Biochemist: A histidine sits among the helices at this site on adenylate kinase from Cyanophyceae. How does our minibinder meet it?

The target sequence is MRLIILGPPGSGKGTQAEKLASQANIPHISTGELLRIAISQGTSLGKQARTFVESGDLVPDSLVIALMRERLGQQDAQQGWILDGFPCNLTQAHALDSLLQIMGQPYGTVIHLDVEADKLTQRMLQRGRQDDQANIIQQRLAVYQQQTAPLIDFYQRRRCLTHIDGSPTAEIVNSAIQKALKVPVAA

The starting binder is SEEEKEKIYQEIAEIIFKKVQKAFKKPIKKAKKSGNKTLTLDLELLMLLVMTKLKEIVEQILFN

Predicted structure:
């Protein structure tokens, strides 16, 4: 299984990625975790990432791509993986294609978790977090939509994108994803 | 037709992508044989970034 999970902040994509990775015994690879590990280990890439994170600047795509190349080259990723938070733009999507072509591996399947903005806002406000204000949530959702619309189009043209309703419970969403991934393989 | 144009451009692009990979194959193999791990990683990253940029250009031509 080589899976890319797309979805807005608060859609449950990380929860689903973790569940599916555990069920398939393959790595759940997130950009956030790659950055955190590299920073904590003080690698050359980690020191560079720390500078951008501490200044509030966006981490450059070239740095994220370098980390992802290193991660996908590891032995535990050769039988499959689940990507969460990568790709998040077209540059990263093309980098993933290039990397898989170089490695001689098949392209991944893409799942997009669909949740309406109003439901995401309700979920975030009901959680009672100090930083979960409606205007901040809507700003984060607008950034997601701006970056994700080209990605959705890109993966739709490749006929590898499946939309899954992310509004139900985590168990219902997980079952829907597993059903979608059991598409018959031509003999 | 636009479908024929897209198919032709994708076929040409795939040939170019494979030629880029081939161009890097011998230098990377030589660097590996010499035990130069830094040069090997630098060449592999360069190949990845060149292929990524080429794919971006092809996408812009076809769909933008």
């Amino acid at each position: 299984m080589r899976l890319i999970i797309l979805g807005p902040p608060g859609s449950g994509k990380g929860t689903q990625a973790e569940k599916l990775a555990s069920q398939a015994n393959i790595p759940h690879i997130s950009t956030g975790e790659l950055l955190r590990i590299a920073i904590s280990q003080g690698t050359s890439l980690g020191k560079q990432a720390r500078t951008f994170v501490e200044s509030g600047d966006l981490v450059p795509d070239s740095l994220v791509i370098a980390l992802m190349r290193e991660r996908l080259g590891q032995q535990d990723a050769q039988q499959g993986w689940i990507l969460d938070g990568f790709p998040c733009n077209l540059t990263q999507a093309h980098a993933l294609d290039s990397l898989l072509q170089i490695m001689g591996q098949p392209y991944g399947t893409v799942i997009h978790l669909d949740v309406e903005a109003d439901k995401l806002t309700q979920r975030m406000l009901q959680r009672g977090r100090q930083d979960d204000q409606a205007n901040i949530i809507q700003q984060r959702l607008a950034v997601y939509q701006q970056q994700t619309a080209p990605l959705i189009d890109f993966y739709q043209r490749r006929r590898c994108l499946t939309h899954i309703d992310g509004s139900p419970t985590a168990e219902i969403v997980n079952s829907a994803i597993q059903k979608a991934l059991k598409v018959p393989v031509a003999a | 037709s636009e479908e024929e144009k897209e198919k032709i451009y994708q076929e040409i692009a795939e040939i170019i992508f494979k030629k880029v990979q081939k161009a890097f194959k011998k230098p990377i193999k030589k660097a590996k044989k010499s035990g130069n791990k830094t040069l090997t990683l630098d060449l592999e990253l360069l190949m990845l970034l060149v292929m990524t940029k080429l794919k971006e250009i092809v996408e812009q031509i076809l769909f933008n």

Structural biologist: All structures and binding effects here are computed, not measured. That histidine is the target's H94, and the binder's second helix runs across it. Further along, binder L48 nestles among target I65, R69, S98, L99 and I102, while the first helix reaches target Q101 and I102. The binder ends at position 64, so higher numbers always belong to the target.

Biochemist: With that as the working design, what does E56->K in the second helix do?

Structural biologist: The modelled interaction gets much stronger. Like the glutamate, lysine hydrogen-bonds to target T91 and rests on H94, but it also lies against T91. On the first helix, binder E6 gains salt bridges to R157 and R158, and binder Y9 a hydrogen bond to H94, while some contacts elsewhere lapse. The benefit may therefore extend beyond the replaced residue. K56 is kept.

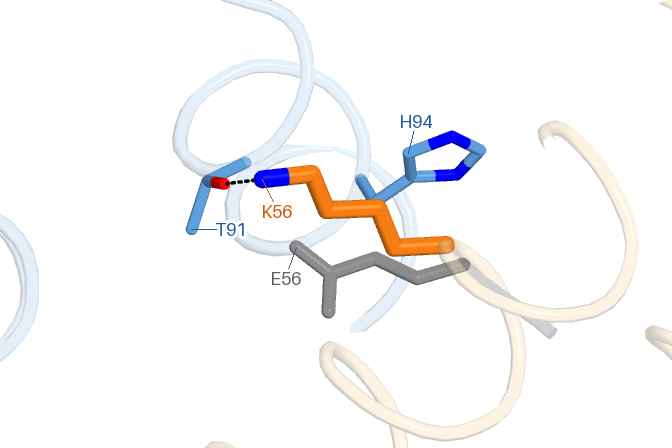
E56->K beside target T91 and H94, with the old side chain gray, the new one orange and target residues blue. In every panel, a dashed line is a polar contact in that particular model; some don't hold up in repeat predictions, and the text doesn't count them.

Biochemist: What about Y9->F, A13->K and F17->M in the first helix, with K55->S in the second?

Structural biologist: Together they strengthen the modelled interaction, and all are carried forward. Binder F9 stays against H94 without tyrosine's hydrogen bond. Where alanine had no steady partner, K13 forms a salt bridge with target D97 and a hydrogen bond to S98. Position 17 trades I102 for S98, and the short S55 gives up hydrogen bonds to S98 and Q101. The new charge pair plausibly helps, but no replacement is isolated.

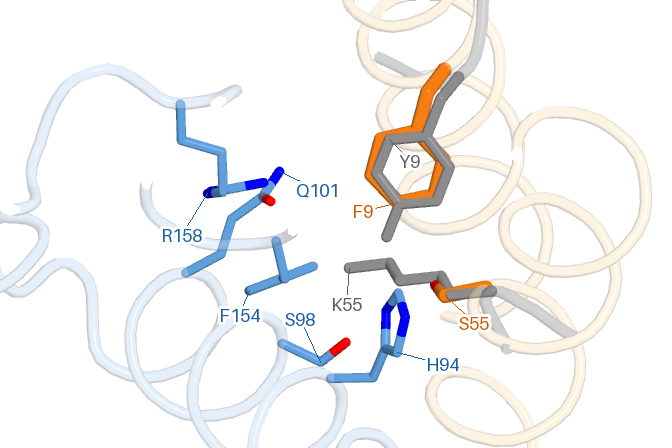
K55->S and Y9->F with target H94, S98, Q101 and F154.

Biochemist: And L41->N with E59->H, at opposite ends of the second helix?

Structural biologist: The modelled interaction gets stronger, making this the working design. Leucine only grazed target R69, whereas asparagine's amide hydrogen-bonds to it. Binder H59 gives up glutamate's salt bridge to R157 and lies against the rings of H94 and F154. Binder E2 now pairs with R157, as E6 loses its salt bridges. Either replacement could be responsible.

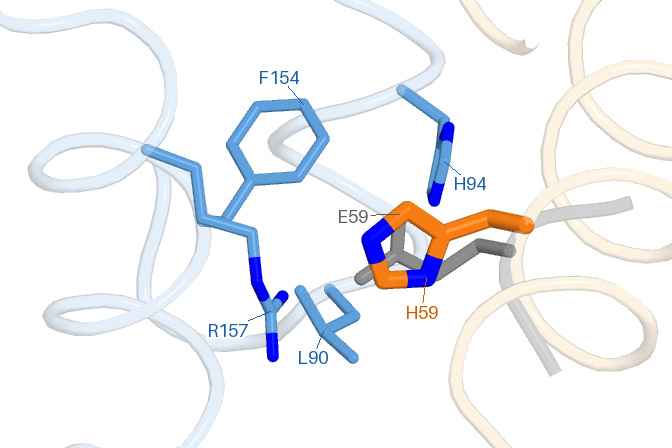
E59->H among target L90, H94, F154 and R157.

Biochemist: How does a candidate with M51->Y and T52->Q fare?

Structural biologist: Its modelled interaction is far weaker, so it is dropped. In the working design, M51 lies against target S98 and I102, and T52 against H94 and A95. The candidate cannot be placed reliably, leaving no new contacts to read. Larger side chains may crowd this middle stretch of the second helix.

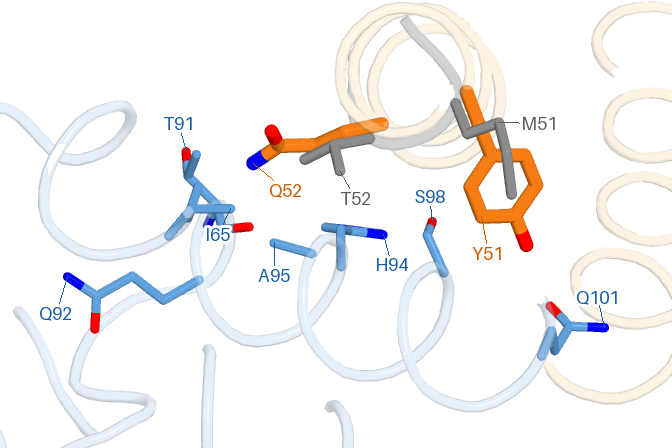
T52->Q and M51->Y laid onto the earlier pose, near target H94, A95 and S98.

Biochemist: What happens with K13->E and Q21->V in the first helix?

Structural biologist: They weaken the modelled interaction greatly, and neither is kept. Binder K13 had a salt bridge to target D97 and a hydrogen bond to Y107; glutamate loses both and puts a negative charge beside D97. Position 21 loses only a faint touch on I102. Repulsion is the likelier explanation, although the valine may contribute.

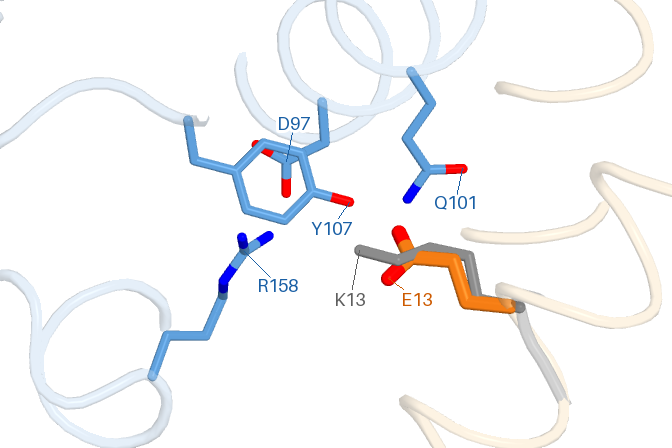
K13->E with target D97, Q101, Y107 and R158.

Biochemist: And one replacement in each helix, I12->Q and M51->A?

Structural biologist: That gives a stronger modelled interaction, and both enter the working design. Neither residue at binder position 12 steadily contacts the target. A51 just brushes S98, where methionine leaned on S98 and I102. Meanwhile binder E14 gains a hydrogen bond to Q101 and M17 reaches I102, though S55 loosens from H94. Perhaps the smaller side chain lets the first helix settle in, but the two effects cannot be separated.

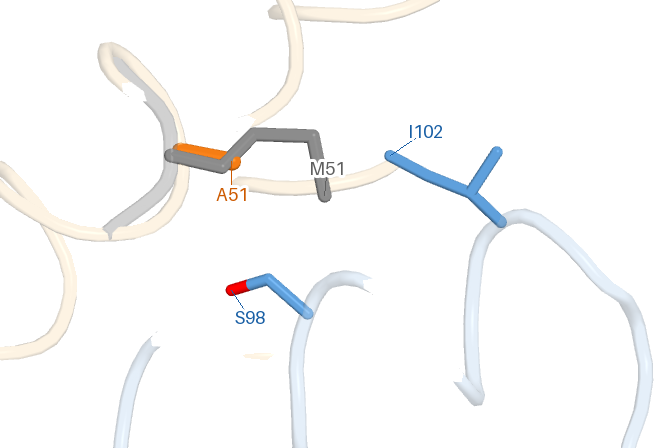
M51->A beside target S98 and I102.

Biochemist: What comes of combining E6->D, Q10->M, M47->V and L48->Y?

Structural biologist: A much weaker modelled interaction, with no dependable placement, so the working design stands. There, binder E6 rests on R157, Q10 skims Y107 and R158, M47 meets I102, and L48 fills a largely hydrophobic patch. Tyrosine may be too bulky for that patch and valine too short to replace methionine, though any of the four could matter.

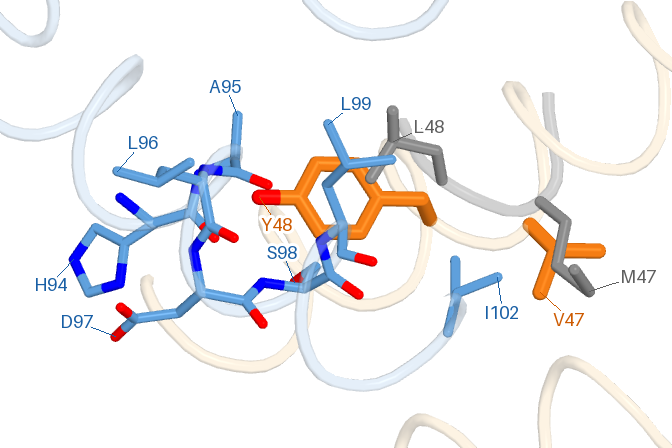
L48->Y and M47->V laid onto the earlier pose, with target A95, S98, L99 and I102.

Biochemist: How about L49->M alone, in the second helix?

Structural biologist: The modelled interaction is essentially unchanged. Both side chains lie against target I65, suggesting that either hydrophobic residue serves. Binder E14 loses its bond to Q101 and L48 its contact with I65, at no evident net cost. The working design retains leucine.

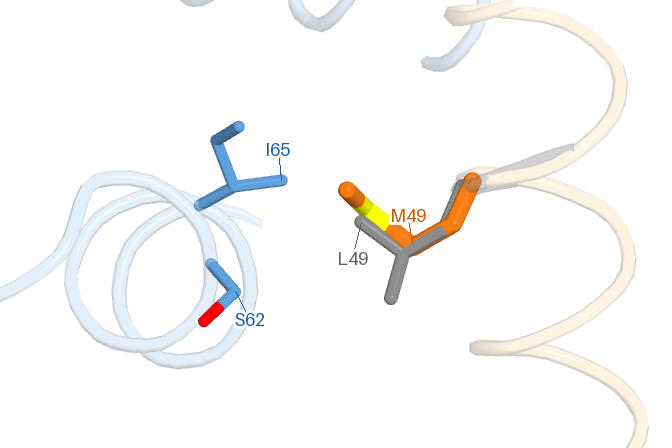
L49->M next to target S62 and I65.

Biochemist: What about the candidate carrying Q10->E, K13->S, L45->I and S55->K?

Structural biologist: The modelled interaction gets weaker, and the set is left behind. Binder E10 and S13 have no steady partners, so the links from position 13 to D97 and Y107 disappear. I45 keeps target A66 and adds R69, and K55 regains hydrogen bonds to S98 and Q101. Those gains apparently fail to offset the losses on the first helix.

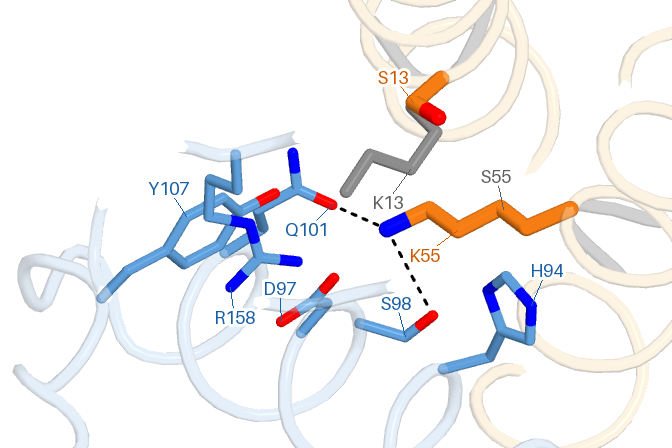
S55->K and K13->S with target D97, S98, Q101 and Y107.

Biochemist: Where do F9->Y and M17->Q lead?

Structural biologist: To a far weaker modelled interaction, so neither is adopted. Binder Y9 still meets H94 and F154 and adds a hydrogen bond to H94. Q17 hydrogen-bonds to target Q101 but loses methionine's contacts with S98 and I102. New hydrogen bonds need not pay for lost nonpolar contact, since polar groups must shed water to form them. That may apply here.

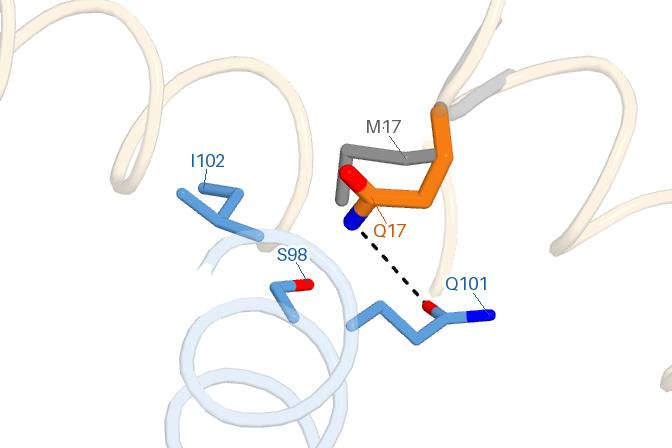
M17->Q beside target S98, Q101 and I102.

Biochemist: And the neighbouring replacements K13->Q and E14->K?

Structural biologist: The modelled interaction holds about level, and the working design stays as it is. Binder Q13 hydrogen-bonds to D97 and Y107, preserving lysine's partners without its charge. K14 only grazes Q101, where glutamate made a hydrogen bond. Unless the effects cancel, this suggests that polar reach matters more than positive charge at 13, and that the bond from 14 is dispensable.

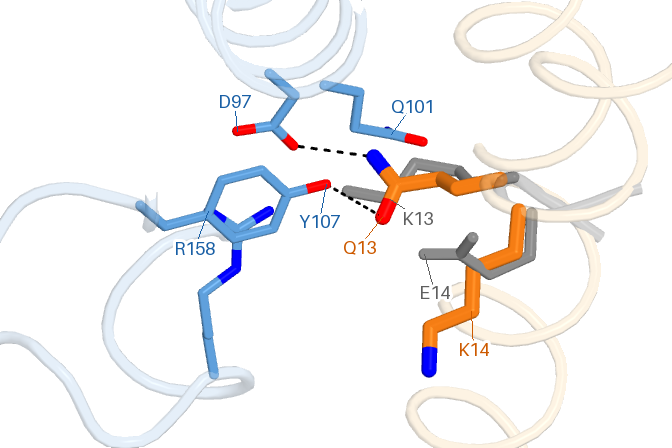
K13->Q and E14->K with target D97, Q101, Y107 and R158.

Biochemist: What do F9->T and Q10->R do?

Structural biologist: They make the modelled interaction much weaker and are discarded. Threonine loses the contacts that binder F9 made with H94 and F154, and R10 finds no steady partner. Binder K13 also swaps its hydrogen bond from Y107 to H94. Since Q10 was only marginally involved, losing the ring seems the likelier cause.

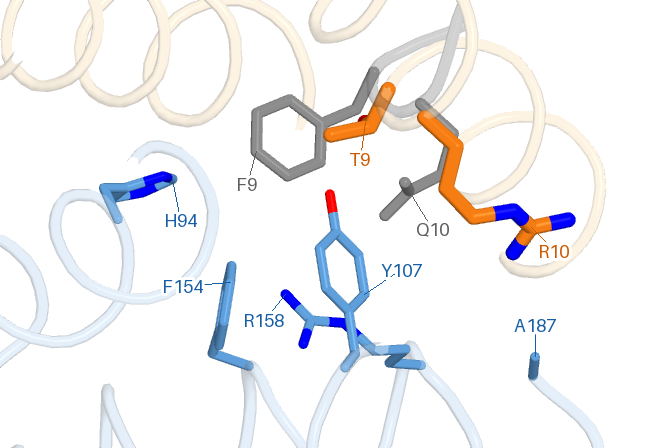
Q10->R and F9->T near target H94, Y107, F154 and R158.

Biochemist: And F9->H by itself?

Structural biologist: The modelled interaction weakens sharply, so F9 stays. Histidine hardly reaches target H94 and F154, the binder shifts, and its hydrogen bonds to Y107 and Q101 go. This isolates position 9: a smaller, more polar ring seems a poor substitute for phenylalanine's hydrophobic face.

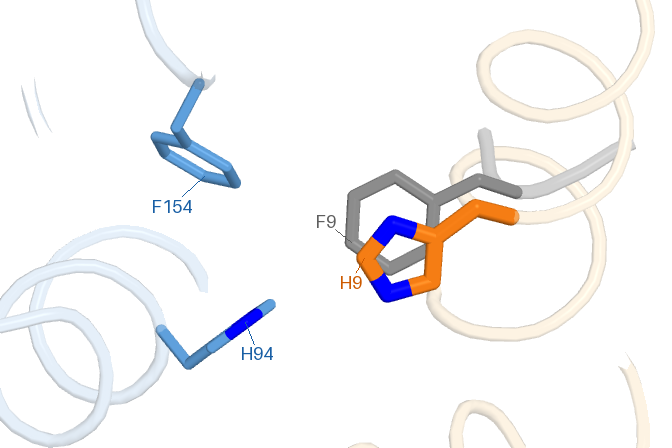
F9->H beside target H94 and F154.

Biochemist: How does A51->D in the second helix turn out?

Structural biologist: The modelled interaction becomes much weaker, and alanine is retained. Aspartate actually engages target S98 more than alanine did, including a hydrogen bond, while binder E14 loses its bond to Q101. Those contacts alone don't explain so large a drop. Partly burying a charge may be the cost.

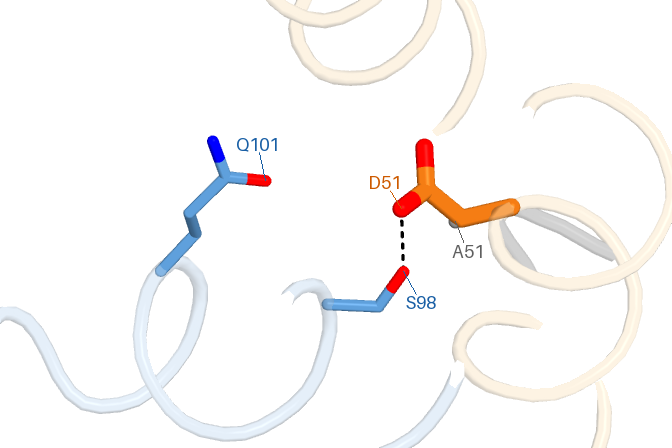
A51->D with target S98 and Q101.

Biochemist: What about L48->R?

Structural biologist: This candidate has a far weaker modelled interaction and is set aside. Leucine sat against target I65, R69, S98, L99 and I102; with arginine, no trustworthy arrangement emerges. A long, positive side chain probably suits neither the hydrophobic residues nor the nearby R69.

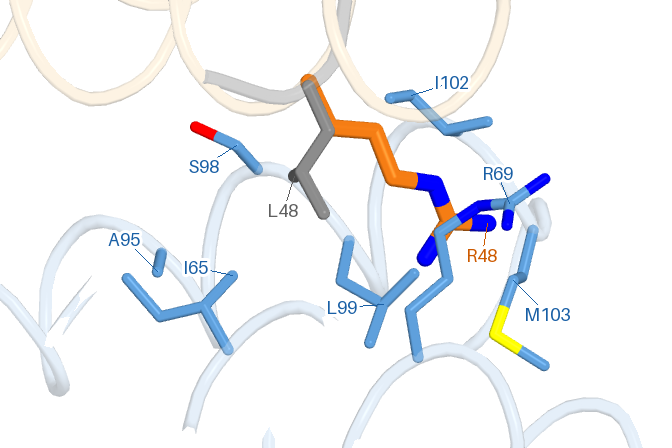
L48->R laid onto the earlier pose, among target I65, R69, L99 and I102.

Biochemist: And T52->Q together with S55->Y?

Structural biologist: The modelled interaction gets much weaker, leaving the working design in place. Binder T52 had rested on H94 and A95, with S55 lightly touching H94 and S98. Now the binder sits differently: its Q52 hydrogen-bonds to the backbone of target D57 and V59, and its Y55 lies on target G56. The larger pair may not fit the original site. Both candidates containing Q52 fare poorly, but neither isolates it.

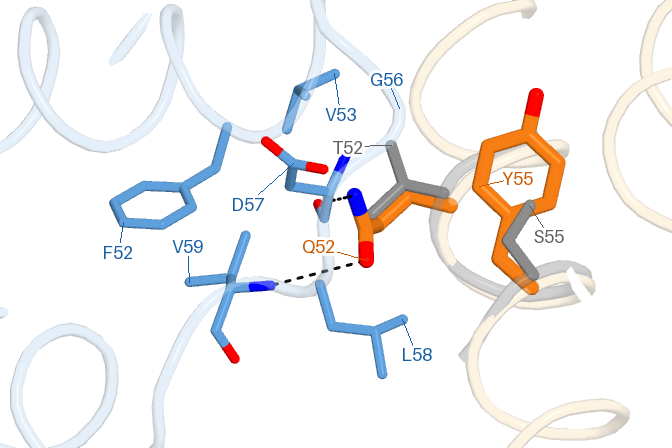
T52->Q and S55->Y, with the old binder laid onto the new pose, near target G56, D57, L58 and V59.

Biochemist: Which design comes out best overall?

Structural biologist: The one carrying Y9->F, I12->Q, A13->K, F17->M, L41->N, M51->A, K55->S, E56->K and E59->H. Its modelled interaction is much stronger than the starting binder's, and its interface is confidently predicted.

Its sequence is SEEEKEKIFQEQKEIIMKKVQKAFKKPIKKAKKSGNKTLTNDLELLMLLVATKLSKIVHQILFN

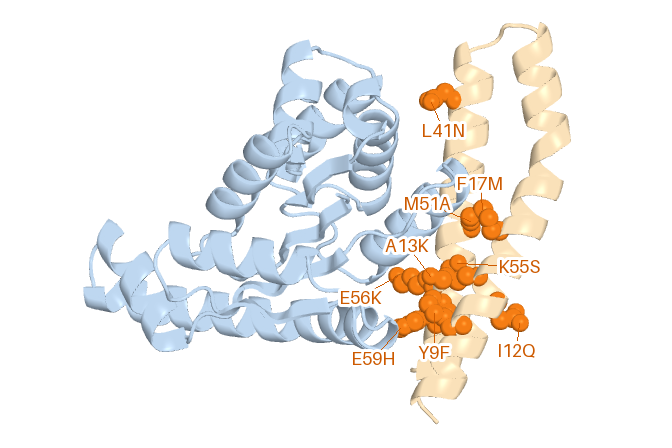
The whole final complex, with the target pale blue, the binder pale orange and side chains that differ from the start as orange spheres.

Biochemist: So what does this target want from a binder?

Structural biologist: The predictions favor leucine at binder position 48, against target I65, L99 and I102, and phenylalanine at 9, against H94 and F154. They favor lysine over glutamate at 56, beside T91, and accept leucine or methionine at 49. Evidence from combined replacements is less direct, but points to a long hydrogen-bond donor at 13 for D97 and Y107, methionine at 17, and compact residues at 51 and 52. Asparagine at 41, facing R69, and histidine at 59, facing H94 and F154, are favored as a pair.

They disfavor arginine at 48, aspartate at 51 and smaller polar residues at 9, and probably also a negative charge beside target D97 or extra bulk at binder positions 48, 51 and 52. Overall, they favor preserving the close nonpolar fit over adding hydrogen bonds at its expense.